# Antibody Fv substitutions against a HEPN domain-containing protein

The target was a HEPN domain-containing protein from Candidatus Gottesmanbacteria.

Target sequence: MKKTNPSDWLFFAQSDLDGARILAHDGIYHIACFHCQQAAEKALKAYILSTGKVPPKVHTLQELAERAAKTLREIEQFRRQLIVLDTFYIPTRYPDALPGSLPEGLPTKRDAEEAITMAEQLLTLTQEHI

Starting Fv, numbered sequentially along each chain: VH: DVQLQESGPSLVKPSQTLSLTCSVTGDSDSSLAMSWIRKFPGNRLEYMGFVLFTGEAYYNPSLKSRISITRDTSKNQYYLDLNSVTTEDTATYYCANFNLDYWGQGTLVTVSA VL: DIVLTQSPATLSVTPGNSVSLSCRASQSVYKALHWYQQKSHESPRLLIKYASTLESGIPSRFSGSGSGTDFTLSINSVETEDFGMYFCQQSNEVISTFGGGTKLEIK

Every structure and outcome below reflects how a structure prediction model saw the interface, and none was measured in a laboratory.

## CDR-L1 and the heavy-chain loops

Candidate 1 carried VL Y30F, which was predicted to leave the Fv binding the target more tightly. Both the old and new rings at this CDR-L1 position lay against target Arg73, Glu74 and Gln77, so the contacts did not explain the gain. Since phenylalanine is tyrosine without the hydroxyl, the ring was presumably the useful part on this helical surface. The candidate became the parent sequence, the design on which further substitutions were made.

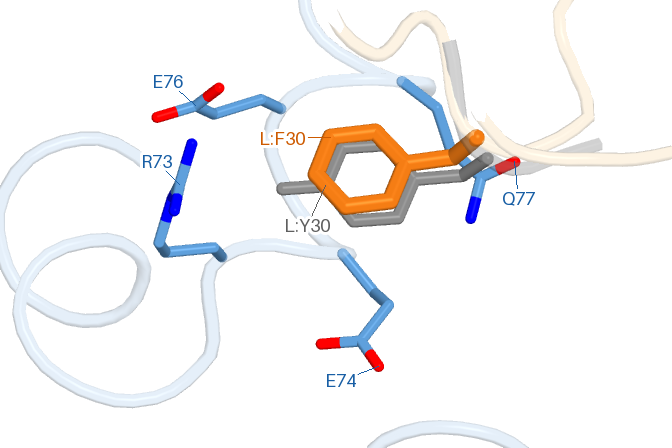
VL Y30F, with the old side chain in gray, the new one in orange, and target Arg73, Glu74, Glu76 and Gln77 in blue. Only one of the repeated predictions is pictured each time, with dashes for its possible hydrogen bonds; the text counts only contacts that most of the models share.

In candidate 2, VH N99G + VH Y102N + VL F30L severely impaired predicted binding. In the parent sequence, CDR-H3 had hydrogen-bonded through VH Asn99 to target Gln81 and Glu114, and through VH Tyr102 to target Arg110. The substitutions removed the first side chain, shortened the second and replaced the CDR-L1 ring. The complex could not be modelled with confidence, leaving the new contacts unknown, and the candidate was dropped.

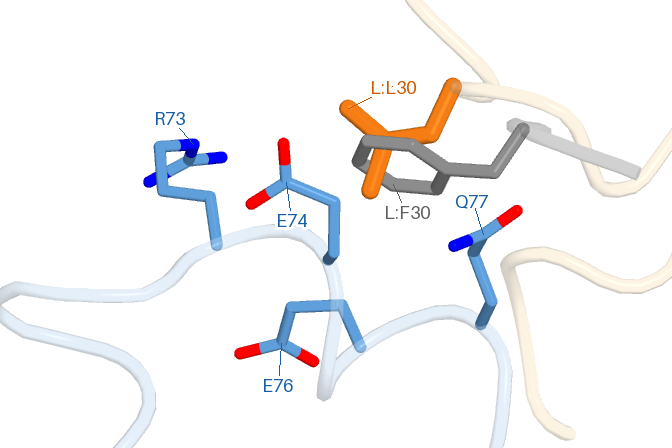
VL F30L beside target Arg73, Glu74, Glu76 and Gln77.

The computed verdict on candidate 3, VH L32Y + VH L52F + VH F98V, was much weaker binding. The original residues, one from each heavy-chain CDR, had covered a largely nonpolar patch including target Ile83, Val84 and Phe88. Enlarging both leucines while shrinking the phenylalanine may have spoiled that fit, although no reliable structure was available to show it. The parent sequence was retained.

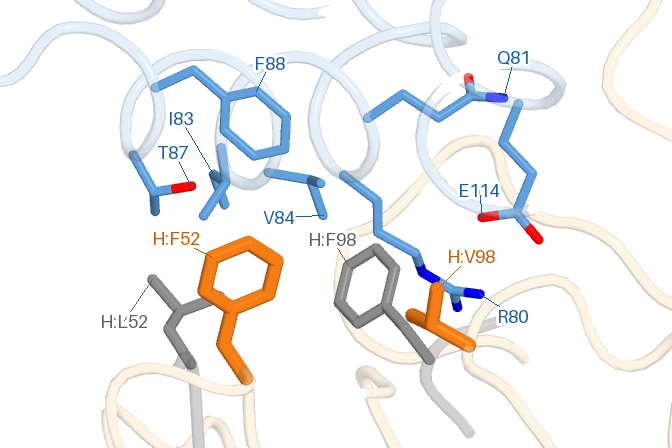
VH L52F + VH F98V with target Arg80, Gln81, Ile83, Val84 and Thr87.

For candidate 4, VH L32F + VH F50Y + VH Y102Q, predicted affinity fell sharply relative to the parent sequence, which was kept. VH Leu32 had rested against target Val84, Phe88 and Asp111, VH Phe50 of CDR-H2 against target Ile83, and VH Tyr102 against target Arg110. The new Fv could not be placed reliably. As in candidate 3, a ring at VH 32 may have been too bulky, but neither candidate isolated that change.

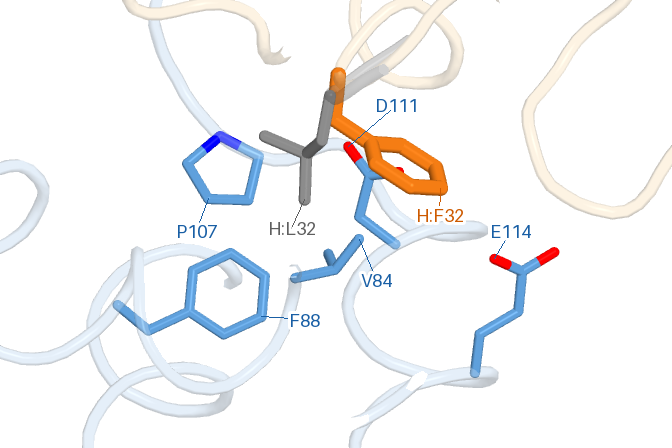
VH L32F, superposed on the parent pose, with target Val84, Phe88 and Asp111.

## CDR-H2, CDR-H3 and CDR-L3

Candidate 5, VH S28N + VH T54Q + VL S96D, was expected to bind less tightly and was not carried forward. In CDR-L3, VL Asp96 formed a salt bridge with target Arg80, which the serine had only grazed, and VL Asn92 gained contact with target Glu76. VH Gln54 in CDR-H2 stayed against target Thr87, and VH Asn28 in CDR-H1 remained peripheral. These contacts did not account for the decline, but showed that a new salt bridge did not guarantee a better prediction.

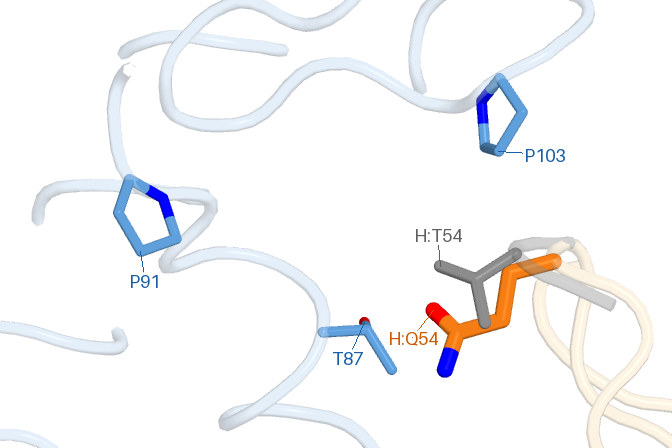
VH T54Q near target Thr87, Pro91 and Pro103.

In candidate 6, VH L52N + VH D101V + VL F30Y made little difference to predicted binding. VH Asn52 and VL Tyr30 hydrogen-bonded to the target backbone at Ile83 and Arg73, respectively, and VH Ser31 gained a backbone hydrogen bond with target Leu106. However, VH Val101 replaced a salt bridge to target Arg110 with simple packing, while also removing a negative charge near target Glu114, and VH Leu32 lost its contacts. Gains and losses may have cancelled. The parent sequence was unchanged.

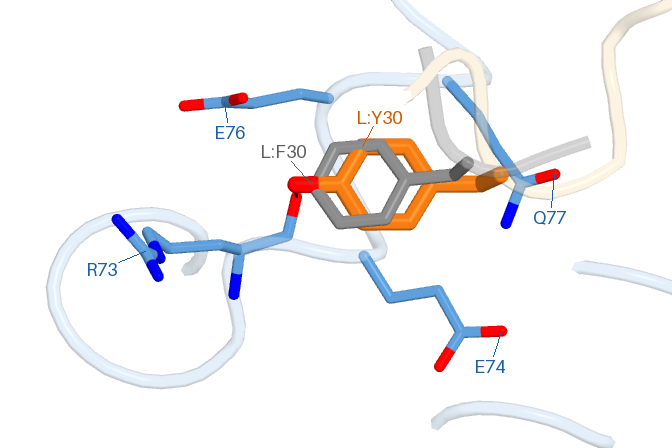
VL F30Y with target Arg73, Glu74, Glu76 and Gln77.

The computed verdict on candidate 7, VH D29V + VH F98Y + VL S96E, was improved binding. VL Glu96 lay against target Arg80 and formed a salt bridge with it. VH Tyr98 in CDR-H3 kept its packing with target Arg80 and Val84, though not Gln81, and added a side-chain hydrogen bond to the Arg80 backbone. VH Val29 in CDR-H1 only brushed target Thr108, where the aspartate had made no steady contact. Elsewhere, VH Ser30 gained a hydrogen bond to target Asp111, and VL Asn92 met target Glu76.

Engaging both the charge and the backbone of target Arg80 plausibly helped. No single substitution could be credited, however, particularly as a similar salt bridge had appeared in candidate 5. All three entered the parent sequence.

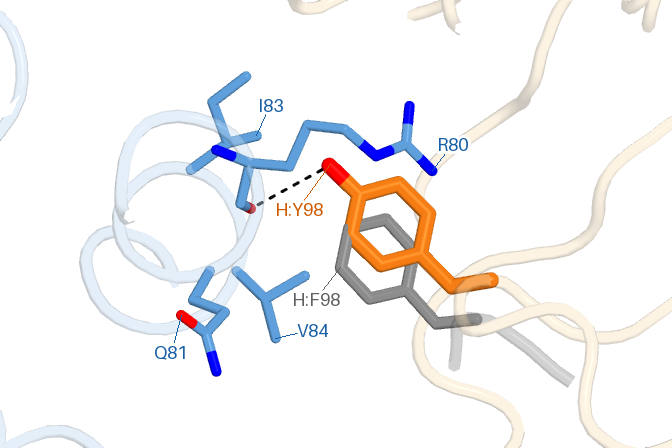
VH F98Y among target Arg80, Gln81, Ile83 and Val84.

For candidate 8, VH L32F + VH Y98P + VH D101Y, predicted affinity dropped steeply, and the substitutions were discarded. No dependable binding mode emerged. Proline has neither a backbone NH nor a hydroxyl, so it probably could not reproduce the hydrogen bonds of VH Tyr98 with target Arg80. The candidate also lost the charge that had paired VH Asp101 with target Arg110, and again put a ring at VH 32.

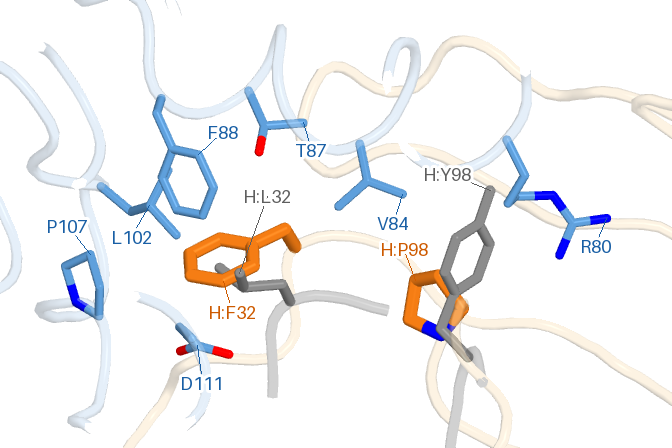
VH L32F + VH Y98P with target Arg80, Val84, Phe88 and Asp111.

Candidate 9, VH F50Y + VL F30L + VL S91G, was predicted to bind far less tightly and was set aside. VH Phe50 had contacted target Ile83, VL Phe30 had covered target Arg73, Glu74, Glu76 and Gln77, and VL Ser91 in CDR-L3 had made only glancing contacts. The new complex was too uncertain to interpret. A hydroxyl beside a nonpolar residue, loss of the flat CDR-L1 ring or a more flexible CDR-L3 could each have contributed.

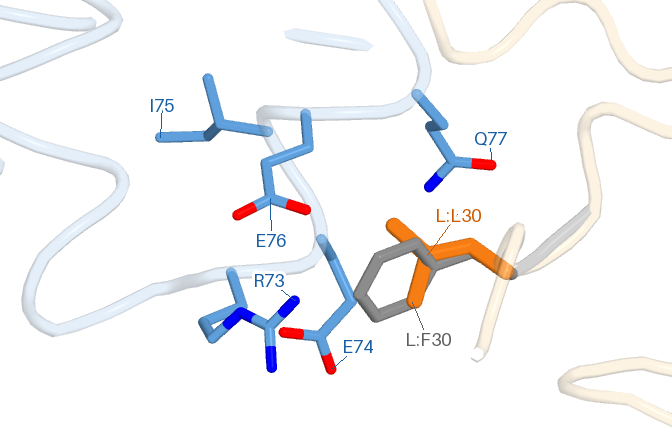
VL F30L, superposed on the parent pose, with target residues Arg73 to Gln77.

In candidate 10, VH S30T + VH Y98F + VH N99F impaired modelled binding. VH Thr30 preserved the hydrogen bond to target Asp111. The two phenylalanines extended CDR-H3 packing to target Met118, but gave up the hydrogen bonds to target Arg80 and Glu114. The bonds from VH Tyr102 to target Arg110 and from VL Asn92 to target Gln77 also disappeared. Added nonpolar contact apparently did not repay these polar losses, and the parent sequence stood.

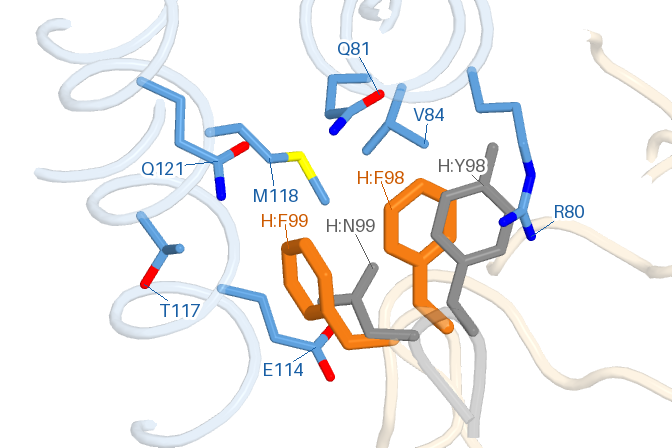
VH Y98F + VH N99F, with the parent Fv superposed on the new pose, beside target Arg80, Glu114, Thr117 and Met118.

## CDR-L2 and the neighbouring light-chain loops

The computed verdict on candidate 11, VL Y50F, was essentially steady binding. VL Tyr50 in CDR-L2 had hydrogen-bonded to target Gln81, which the phenylalanine scarcely reached. Because the substitution was made alone, it suggested that this bond contributed little, as is common when water can satisfy the same polar groups. The parent sequence kept its tyrosine.

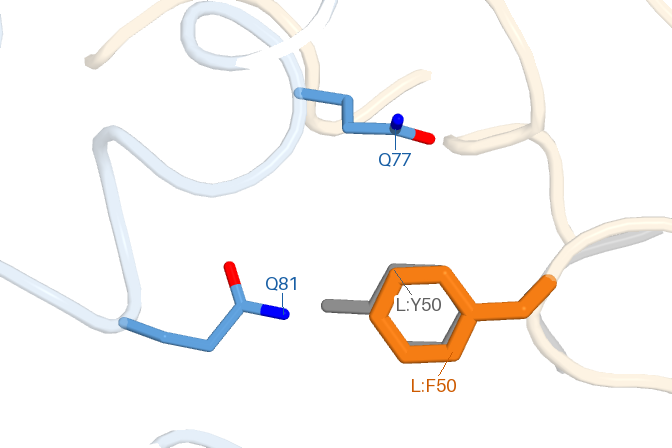
VL Y50F near target Gln77 and Gln81.

For candidate 12, VL A32V + VL Y50W + VL S91Q, predicted affinity fell. Each larger side chain found a contact: VL Val32 in CDR-L1 stayed on target Gln77, VL Trp50 exchanged a hydrogen bond for packing with target Phe78 and Gln81, and VL Gln91 leaned on target Arg80. Meanwhile, VL Lys31 and VL Asn92 both lost their hydrogen bonds with target Gln77. The extra bulk may have displaced the light-chain loops from the helix. The candidate was not kept.

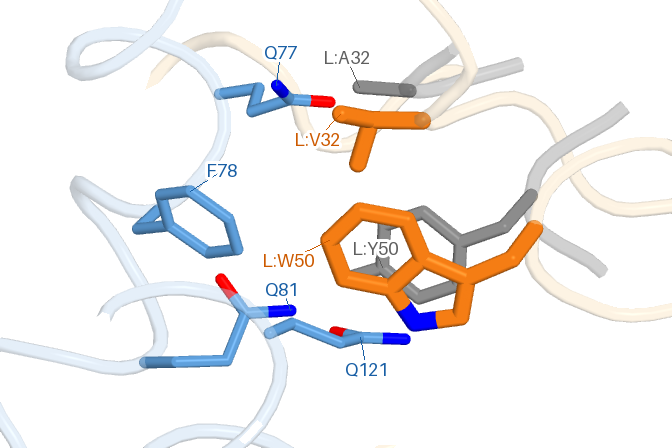
VL Y50W + VL A32V with target Gln77, Phe78, Gln81 and Gln121.

Candidate 13, VL F30E + VL Y50H + VL V94Q, was expected to bind much less tightly and was dropped. With no trustworthy structure, only the former contacts offered clues. VL Glu30 would have brought a negative charge close to target Glu74 and Glu76, and VL Gln94 would have been polar where the CDR-L3 valine had lain against target Arg79 and Ile83. The effect of VL His50 could not be separated from these.

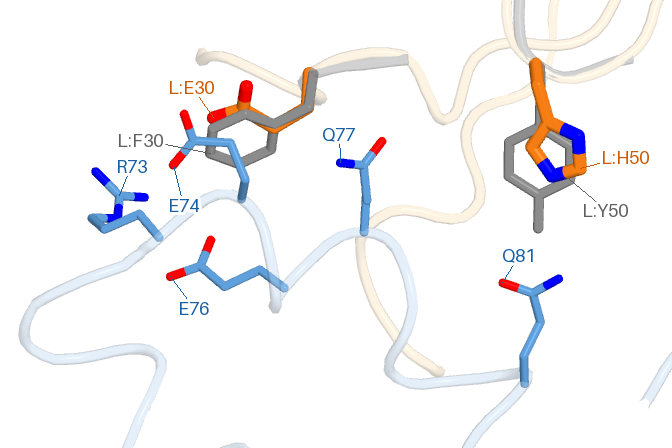
VL F30E + VL Y50H, superposed on the parent pose, with target Glu74, Glu76, Gln77 and Gln81.

In candidate 14, VL F30Q alone greatly impaired predicted binding. The Fv could no longer be positioned confidently, and the parent sequence was retained. Glutamine might have seemed a natural partner for target Arg73, Glu74, Glu76 and Gln77, all charged or polar. However, these side chains also present methylene groups, and the result suggested that a rigid aromatic face suited them far better than a flexible amide.

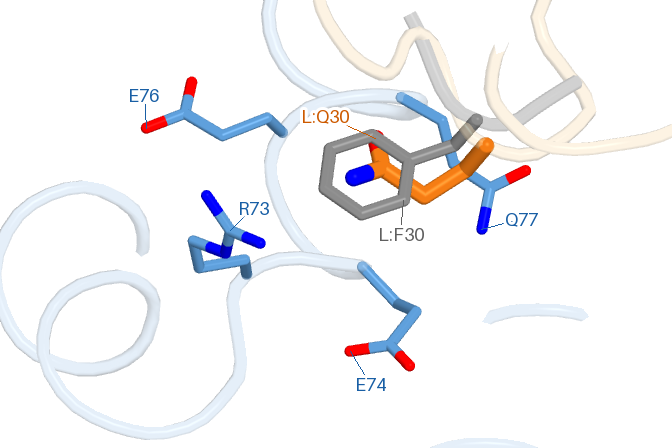
VL F30Q beside target Arg73, Glu74, Glu76 and Gln77.

## Loops around target Ile83 and Thr87

The computed verdict on candidate 15, VH L52I + VL Y50I + VL V94A, was greatly worsened binding. VH Leu52 and VL Val94 had both touched target Ile83, so moving the branch point of one and shortening the other may have loosened their shared packing. VL Ile50 removed the ring as well as the hydroxyl that candidate 11 had suggested was dispensable. No convincing complex was obtained, and none of the substitutions was kept.

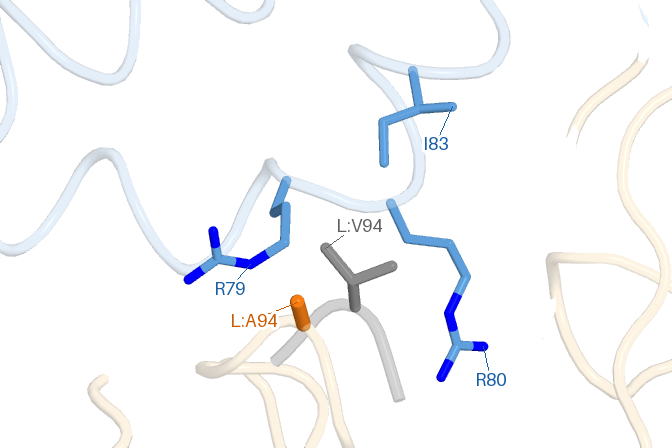
VL V94A with target Arg79, Arg80 and Ile83.

For candidate 16, VH F53L + VL F30Y + VL V94E, predicted affinity fell far below that of the parent sequence, which remained in place. The binding mode was unresolved. Tyrosine at VL 30 had been accommodated before, making the other substitutions likelier causes. VH Leu53 removed a CDR-H2 ring from target Thr87, and VL Glu94 introduced a charge where valine had met the nonpolar target Ile83.

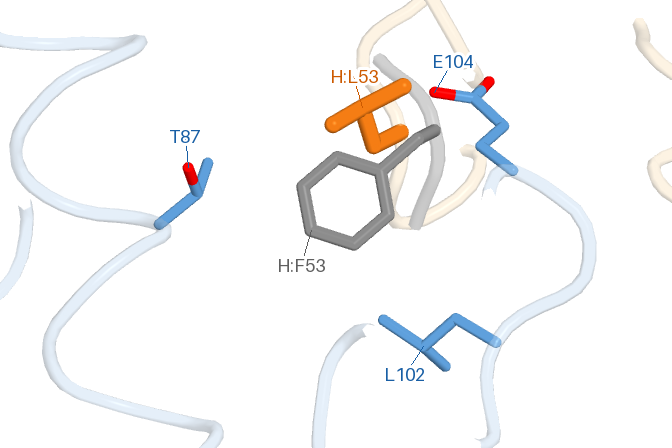
VH F53L, superposed on the parent pose, with target Thr87, Leu102 and Glu104.

Candidate 17, VH S31R + VH F53Y + VL Y50F, was predicted to bind more tightly. VH Tyr53 kept a ring on target Thr87, hydrogen-bonded to both its side chain and backbone, and reached target Pro103. VH Arg31 in CDR-H1 lay against Leu106 in the same target loop, where the serine had only skimmed Glu104. VL Phe50 again gave up the bond to target Gln81. As that substitution had been neutral alone, the gain probably came from one or both VH substitutions. All three were adopted.

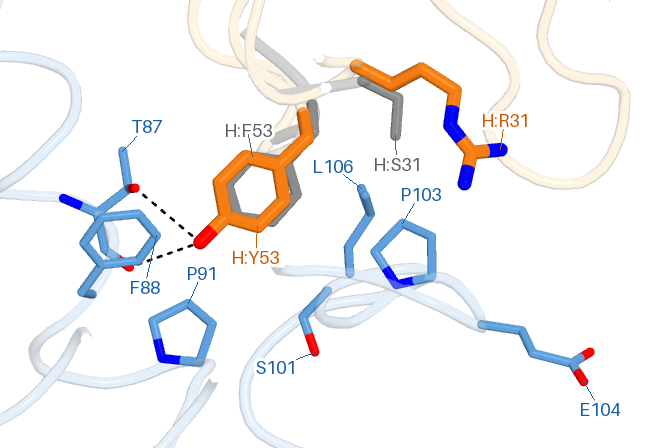
VH F53Y + VH S31R with target Thr87, Pro103, Glu104 and Leu106.

## The whole interface

Candidate 17 was the best design overall, with far better predicted binding than the starting Fv. It carried VH D29V + VH S31R + VH F53Y + VH F98Y + VL Y30F + VL Y50F + VL S96E.

Final sequence: VH: DVQLQESGPSLVKPSQTLSLTCSVTGDSVSRLAMSWIRKFPGNRLEYMGFVLYTGEAYYNPSLKSRISITRDTSKNQYYLDLNSVTTEDTATYYCANYNLDYWGQGTLVTVSA VL: DIVLTQSPATLSVTPGNSVSLSCRASQSVFKALHWYQQKSHESPRLLIKFASTLESGIPSRFSGSGSGTDFTLSINSVETEDFGMYFCQQSNEVIETFGGGTKLEIK

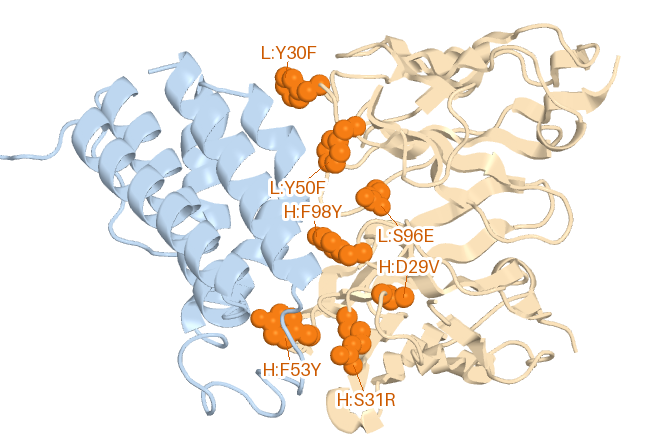
The final complex, with the target in pale blue, the Fv in pale orange and side chains that differ from the start as orange spheres.

The predictions favored an aromatic ring at VL 30, preferably phenylalanine, against the target helix from Arg73 to Gln77. Single substitutions supported this preference and indicated that the hydroxyl at VL 50 was optional.

The other preferences were inferred from combined substitutions. The favored designs engaged target Arg80 with glutamate at VL 96 and tyrosine at VH 98, and target Thr87 with tyrosine at VH 53. They kept nonpolar VH Phe50, VH Leu52 and VL Val94 around target Ile83, and VH Leu32 on target Phe88. They also preserved hydrogen bonds from VL Lys31 and VL Asn92 to target Gln77, and polar contacts from VH Asp101 and VH Tyr102 to target Arg110.

The predictions disfavored candidates with a non-aromatic residue at VL 30, a ring at VH 32, a smaller or polar residue at VL 94, or added light-chain bulk near target Gln77. Trading CDR-H3 hydrogen bonds for nonpolar contact also fared poorly.